Designing a minibinder against a response regulatory domain

The target is a response regulatory domain-containing protein from unclassified Candidatus Omnitrophota.

Target sequence: MSRKSVLVVDDDEGLLKTIKPVLLINGYSVLTATTGEKGIQIAKRQKPDLIVLDVILPGIKGRQVCQKLKEDSTTHTIPVIFLTAKDSPDDVKAELAAGAISHITKPFTNQKLLDEVKKALGS

Starting binder: SIVEFYLSIIYRGLAEEALEYLVKYQPDYKKIFEELLRELKKSLSDEDFKDVSEYMHSLFEKAEKNQ

Backbone model:
Amino acid sequence: MSRKSVLVVDDDEGLLKTIKPVLLINGYSVLTATTGEKGIQIAKRQKPDLIVLDVILPGIKGRQVCQKLKEDSTTHTIPVIFLTAKDSPDDVKAELAAGAISHITKPFTNQKLLDEVKKALGS
Amino acid sequence: SIVEFYLSIIYRGLAEEALEYLVKYQPDYKKIFEELLRELKKSLSDEDFKDVSEYMHSLFEKAEKNQ
């Protein structure tokens, strides 16, 4: 079936254990990664329809991950949503400059997550 | 149906609230919970259903402890 797939990149495994079933229940296929490097590998191999990406990751940071994805011809069209604790105008500008289409401020509700994912995938 | 009602809430991302109200207001809540799981399973692979079932059971146990 033509399910839309979502890759979620976050080093918080507890958060992933909440996000994954919420998305699965709503008809998405879900991939997860706990590092930015693994997220890039999965994005290249599996070509998800959307990436939800934590800004703060061990090692390579989320903005760098997004930048690398946008520079690679095989992944540059995949929309990226940041998960962030910061929503200042300067932080939003930095996220847009890295190529993300939007952001979700932590803490977030499941409804906010589902709304943003739906918007990013073109409803 | 009562199952469809709770499913509609779960699909909005409100599974925790749905199960809290289910346990609080429905005398047959254990049976309804099993029906909810059966409905969710219909659209999921076995592997994905394991993740969803674990999530739903954790919320259900929390709802039972809170009553």
């Amino acid at each position: 079936m033509s399910r839309k797939s979502v890759l979620v990149v976050d080093d918080d495994e507890g958060l992933l254990k909440t996000i994954k079933p919420v998305l699965l229940i709503n008809g998405y296929s879900v991939l997860t990664a706990t590092t930015g490097e693994k997220g890039i590998q999965i994005a290249k191999r599996q070509k998800p329809d959307l990436i939800v990406l934590d800004v703060i990751l061990p090692g390579i940071k989320g903005r760098q991950v997004c930048q690398k994805l946008k520079e690679d011809s095989t992944t540059h069209t995949i929309p990226v949503i940041f998960l962030t604790a910061k929503d200042s105008p300067d932080d939003v500008k930095a996220e847009l400059a890295a190529g993300a289409i939007s952001h979700i401020t932590k803490p977030f509700t499941n409804q906010k997550l589902l709304d943003e994912v739906k918007k990013a995938l073109g409803s | 149906s009562i199952v469809e009602f709770y499913l509609s809430i779960i699909y909005r991302g409100l599974a925790e609230e749905a199960l809290e109200y289910l346990v609080k207001y429905q005398p047959d809540y254990k049976k309804i919970f099993e029906e909810l799981l059966r409905e969710l399973k219909k659209s999921l692979s076995d592997e994905d259903f394991k993740d969803v079932s674990e999530y739903m059971h954790s919320l259900f146990e929390k709802a039972e402890k809170n009553q």

All structures and effects on binding described here are computational predictions, not measurements.

1. Q: What does I10S/L14E, in the binder's first and second helices, do?

A: It is expected to reduce affinity. Ile10 packs against the target's Ile25 and Leu14 against its Gln111, whereas Ser10 only grazes target Ile25 and Asn26, and Glu14 hardly reaches Gln111. Losing nonpolar surface is a likely cause, though the two substitutions cannot be judged separately. The starting design remains the running best.

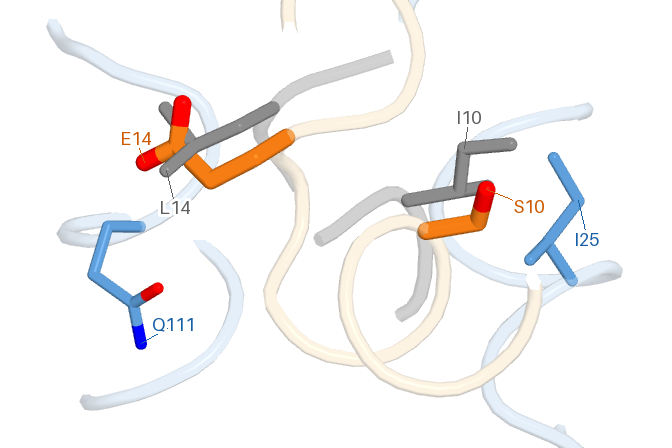
I10S/L14E beside target Ile25 and Gln111, with old side chains in gray, new ones in orange and target residues in blue. The close-ups each come from a single predicted structure, whose polar contacts are dashed; a bond that most other predictions lack is treated as absent in the text.

2. Q: How does L14R/V52I, in the second and fourth helices, fare?

A: This mutant underperforms the starting design in silico and is dropped. Arg14 finds no lasting partner in place of leucine's contact with target Gln111, while Ile52 covers target Pro21, Leu24 and Ile25 just as valine does. Elsewhere, binder Asp51 stops packing on target Lys20, and binder Tyr55 on target Val22. Either substitution could be responsible.

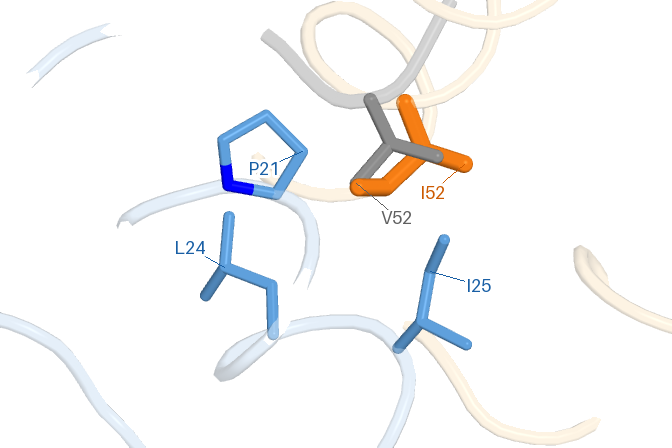
V52I with target Pro21, Leu24 and Ile25.

3. Q: What about L14I on its own?

A: It is expected to reduce affinity, so Leu14 stays. Isoleucine is just as large and nonpolar, yet it fails to hold the contact with target Gln111. Shape seems to matter here, since isoleucine branches nearer the backbone and may not reach as leucine does.

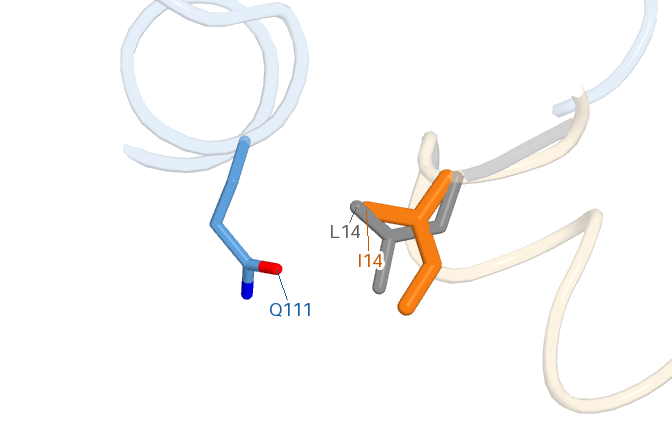
L14I with target Gln111.

4. Q: What happens with Q67N, at the binder's C-terminus?

A: Predicted affinity is about the same. Neither amide side chain makes a stable contact with the target, so shortening it probably has little bearing on the interface. The substitution is not kept.

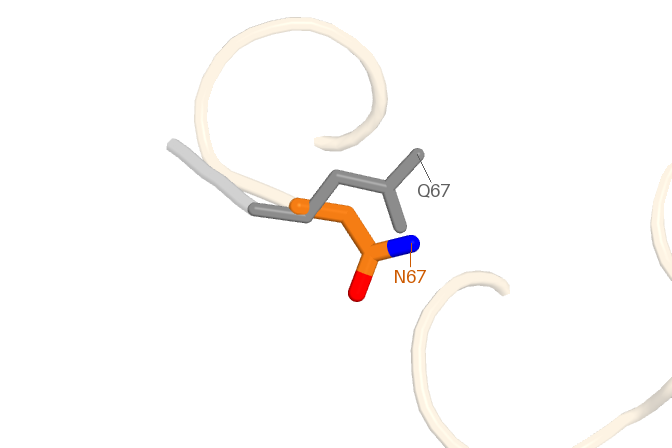
Q67N, with no target residue near enough to draw.

5. Q: How does Y55W, in the fourth helix, compare?

A: It outperforms the starting design in silico. Like tyrosine, tryptophan lies against target Pro21, Val22 and Ile25, and its broader ring plausibly covers this nonpolar patch more fully. The gain comes even though binder Ile10 no longer packs on Ile25. Y55W becomes the running best.

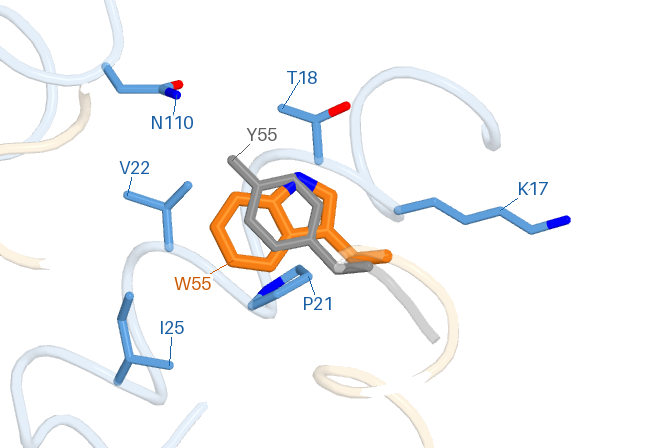
Y55W among target Lys17, Thr18, Pro21, Val22, Ile25 and Asn110.

6. Q: What is the effect of L40I, in the third helix?

A: The mutant underperforms the running best in silico and is set aside. Leu40 rests against target Ile25, which Ile40 merely brushes, and the backbone hydrogen bond from binder Gly13 to target Asn110 also disappears. Branching close to the backbone may leave the side chain short of its partner.

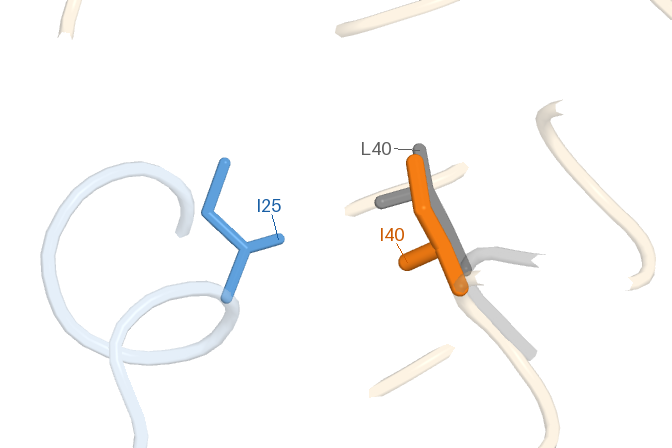
L40I with target Ile25.

7. Q: What does Y11K do in the first helix?

A: It is expected to enhance affinity. Lysine keeps tyrosine's packing on target Ile25, presumably through its long hydrocarbon stem, and the backbone hydrogen bond to target Asn26 persists. Binder Gly13 loses its hydrogen bond to target Asn110, so the contacts do not explain the gain. The running best is now Y11K/Y55W.

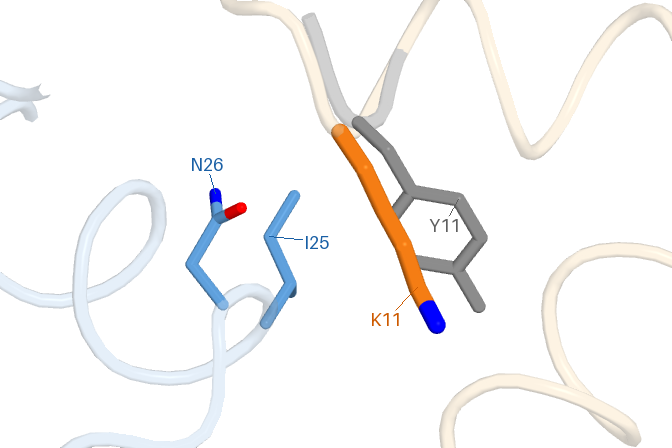
Y11K with target Ile25 and Asn26.

8. Q: How does L14T/L44R, in the second helix and the loop after the third, turn out?

A: It underperforms by a wide margin in silico and is discarded. Leu14 packs on target Gln111 and Leu44 on target Leu24, but the mutant cannot be placed on the target with confidence. Putting polar or charged groups at both packing sites may be the trouble, although neither substitution can be singled out.

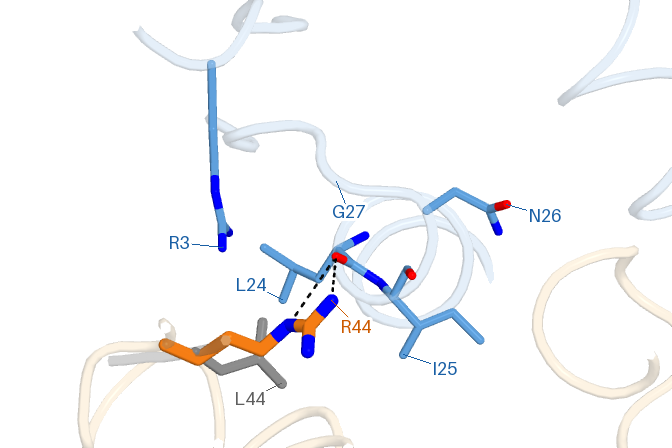
L44R near target Arg3, Leu24, Ile25, Asn26 and Gly27.

9. Q: What about L40F?

A: It performs on a par with the running best in silico. Phenylalanine preserves leucine's packing on target Ile25, and binder Asp51 regains packing on target Lys20. Taken with L40I, this suggests that position 40 needs enough reach to meet Ile25, with no reward for extra bulk. Leu40 stays.

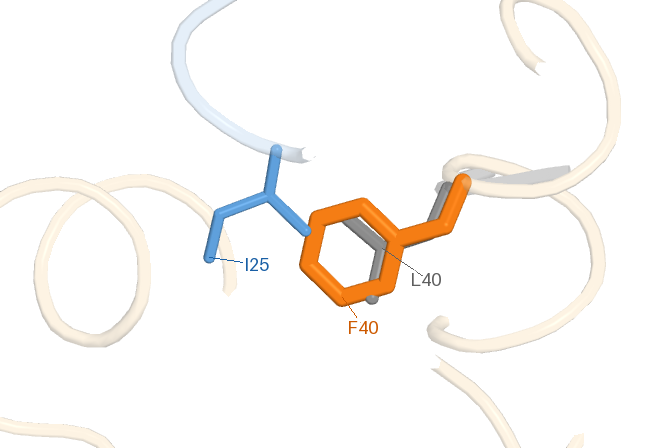
L40F with target Ile25.

10. Q: What comes of H57Y, in the fourth helix?

A: Affinity is expected to change little, and His57 is retained. Although this helix supplies much of the interface, neither ring at position 57 steadily engages the target, which probably explains the indifference.

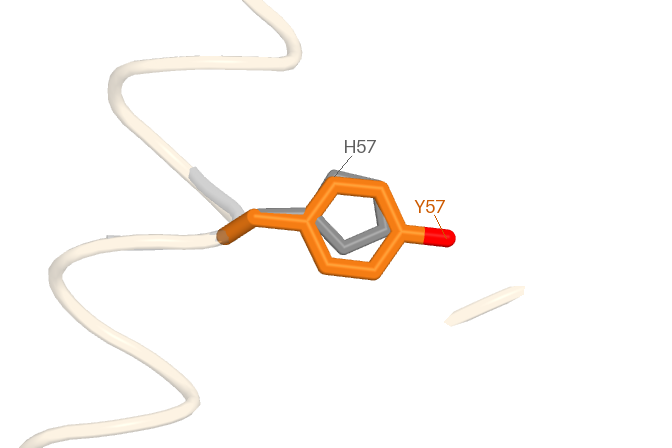
H57Y, with no target residue close enough to show.

11. Q: And P27V, in a binder loop?

A: The mutant roughly matches the running best in silico and is not carried forward. Neither proline nor valine has a consistent target contact. Removing proline's ring frees the backbone, but the modelled interface appears insensitive to that.

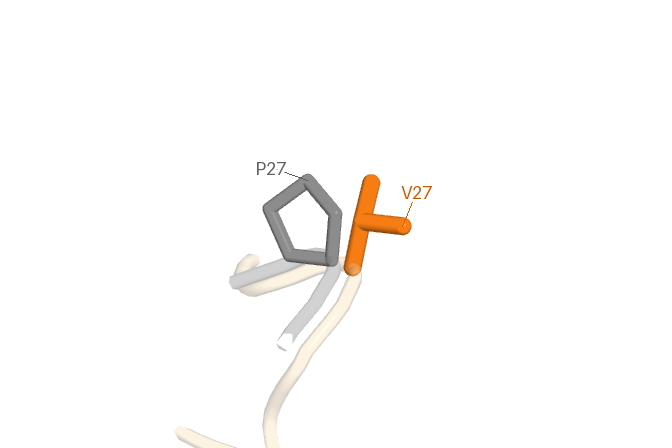
P27V, with no target residue in drawing range.

12. Q: How does V52F fare in the fourth helix?

A: It is expected to reduce affinity sharply, so Val52 stays. Valine nestles against target Pro21, Leu24 and Ile25, and with phenylalanine there is no longer a reliable model of the complex. Isoleucine kept those contacts in mutant 2, which suggests room for an extra carbon but not for a ring.

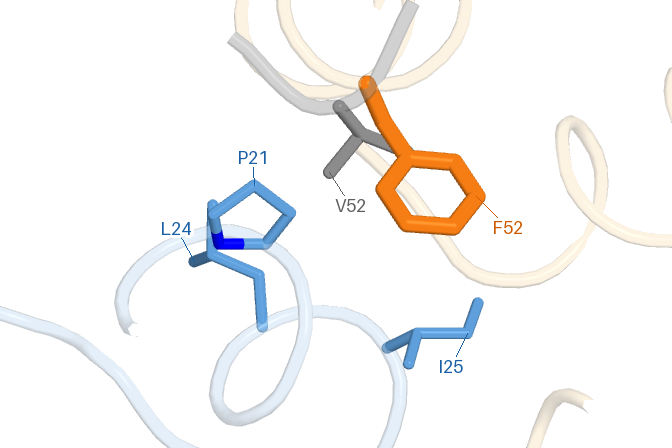
V52F with target Pro21, Leu24 and Ile25.

13. Q: What does D48W, earlier in the same helix, do?

A: It falls far below the running best in silico and is dropped. Asp48 packs against target Leu24, while the tryptophan mutant has no trustworthy bound arrangement. The large ring may crowd the site, or the negative charge may be missed near the target's Arg3 and Lys20.

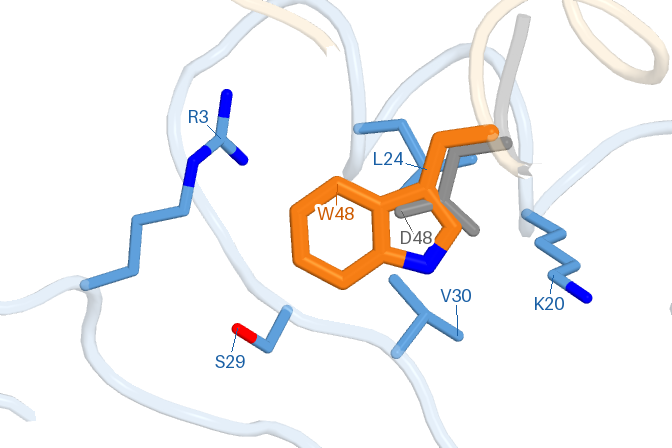
D48W near target Arg3, Lys20, Leu24, Ser29 and Val30.

14. Q: What is the effect of R12Q/Q26E, in the first helix and a loop?

A: The pair is expected to enhance affinity. Gln12, like arginine before it, only skims target Gln111 and Leu114, and position 26 has no stable target contact in either form, so direct contacts offer no explanation. Both substitutions make the binder more negative, which might suit a target surface bearing lysines and an arginine, but their contributions cannot be separated. Both join the running best.

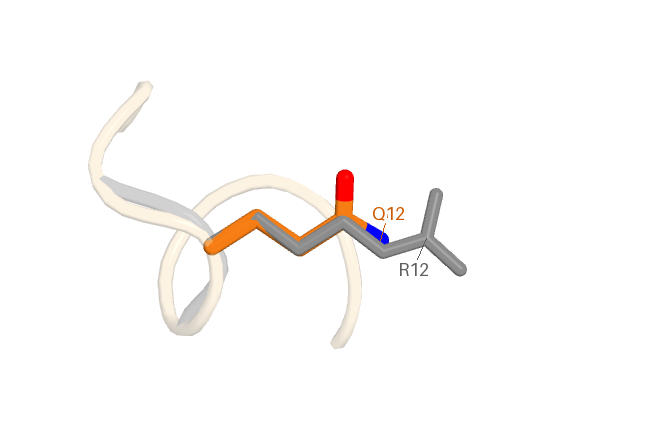
R12Q, with no target residue near enough to draw.

15. Q: How does L44Y/D48F, in and just before the fourth helix, compare?

A: It underperforms heavily in silico and is not kept. Leu44 and Asp48 both lean on target Leu24, and with aromatic rings in their place the binder's position becomes uncertain. Crowding would fit the D48W result, but the charge is lost here too, and the role of Tyr44 is unresolved.

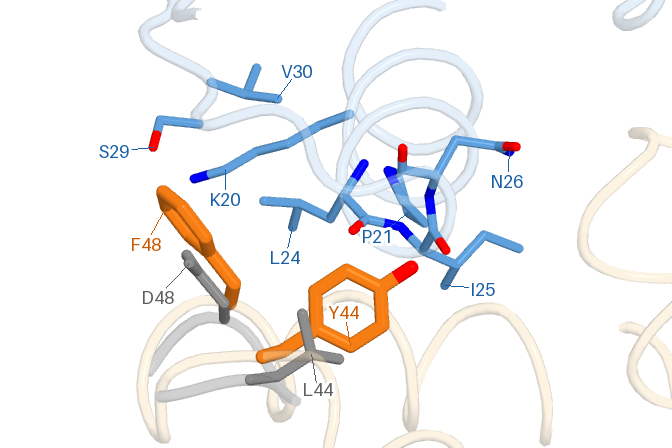
L44Y/D48F laid onto the running best's pose, near target Lys20, Pro21, Leu24, Ile25 and Asn26.

16. Q: What happens with D48E?

A: Predicted affinity holds about level. Glutamate keeps the packing on target Leu24 and adds a salt bridge to target Arg3, while binder Ser43 loses its backbone hydrogen bond to that same arginine. The gain and loss may cancel. An acidic side chain thus seems acceptable at either length, and Asp48 stays.

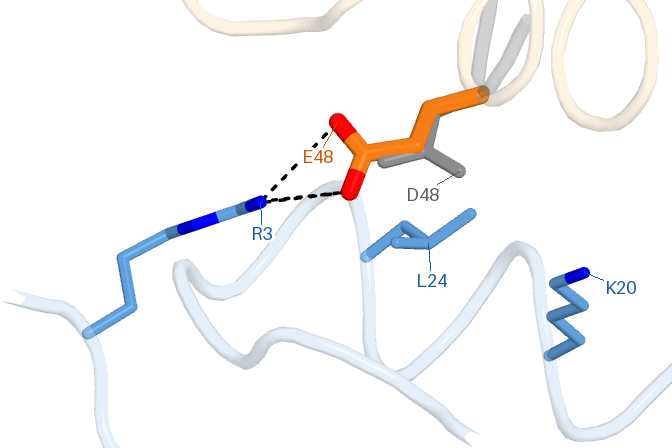
D48E with target Arg3, Lys20 and Leu24.

17. Q: What does G13A do in the loop between the first two helices?

A: It is expected to reduce affinity, and Gly13 is retained. Glycine makes only glancing contact with target Asn110, Gln111 and Leu114, whereas alanine packs on Asn110 and Gln111. The added contact does not account for the decline. Possibly the turn needs a backbone shape that glycine adopts more easily.

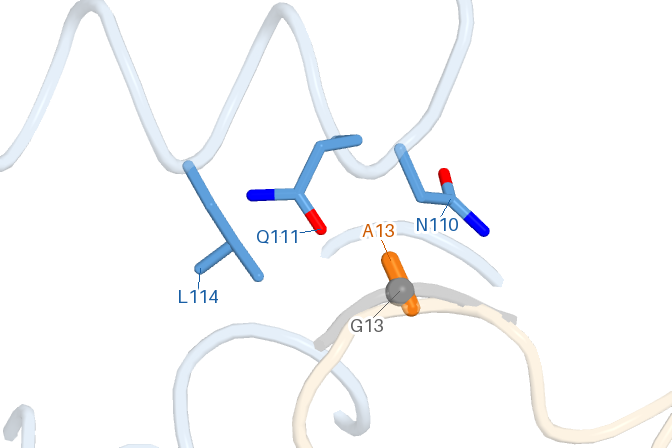
G13A with target Asn110, Gln111 and Leu114.

The best design overall is Y11K/R12Q/Q26E/Y55W. It far outperforms the starting design in silico, and its interface is modelled with confidence.

Final binder: SIVEFYLSIIKQGLAEEALEYLVKYEPDYKKIFEELLRELKKSLSDEDFKDVSEWMHSLFEKAEKNQ

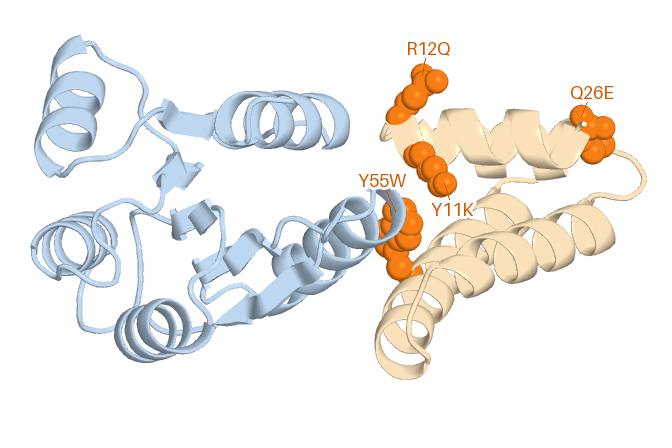
The final complex, with the target in pale blue, the binder in pale orange and the side chains that differ from the start as orange spheres.

So what does this target want from a binder? The predictions favor close-fitting cover for its nonpolar patch of Pro21, Val22, Leu24 and Ile25. On the binder, that means tryptophan over tyrosine at 55, a compact valine at 52, and leucine or phenylalanine reaching target Ile25 from 40. Binder Leu44 and an acidic residue at 48 flank target Leu24. Lysine is preferred to tyrosine at 11, where it packs on target Ile25 and keeps the backbone hydrogen bond to target Asn26.

Around that core, the favored design has Leu14 against target Gln111, a salt bridge from Asp51 to target Lys20, and a backbone hydrogen bond from Ser43 to target Arg3, though the last two binder positions are never varied. Binder Gln12 and Glu26 are favored as a pair, while the swaps at 27, 57 and 67 make little difference.

The predictions argue against aromatic rings at binder positions 48 and 52, isoleucine at 14 or 40, and alanine at 13. Every mutant that replaces Leu14 or Leu44 also underperforms in silico, although Leu44 is only changed alongside another residue.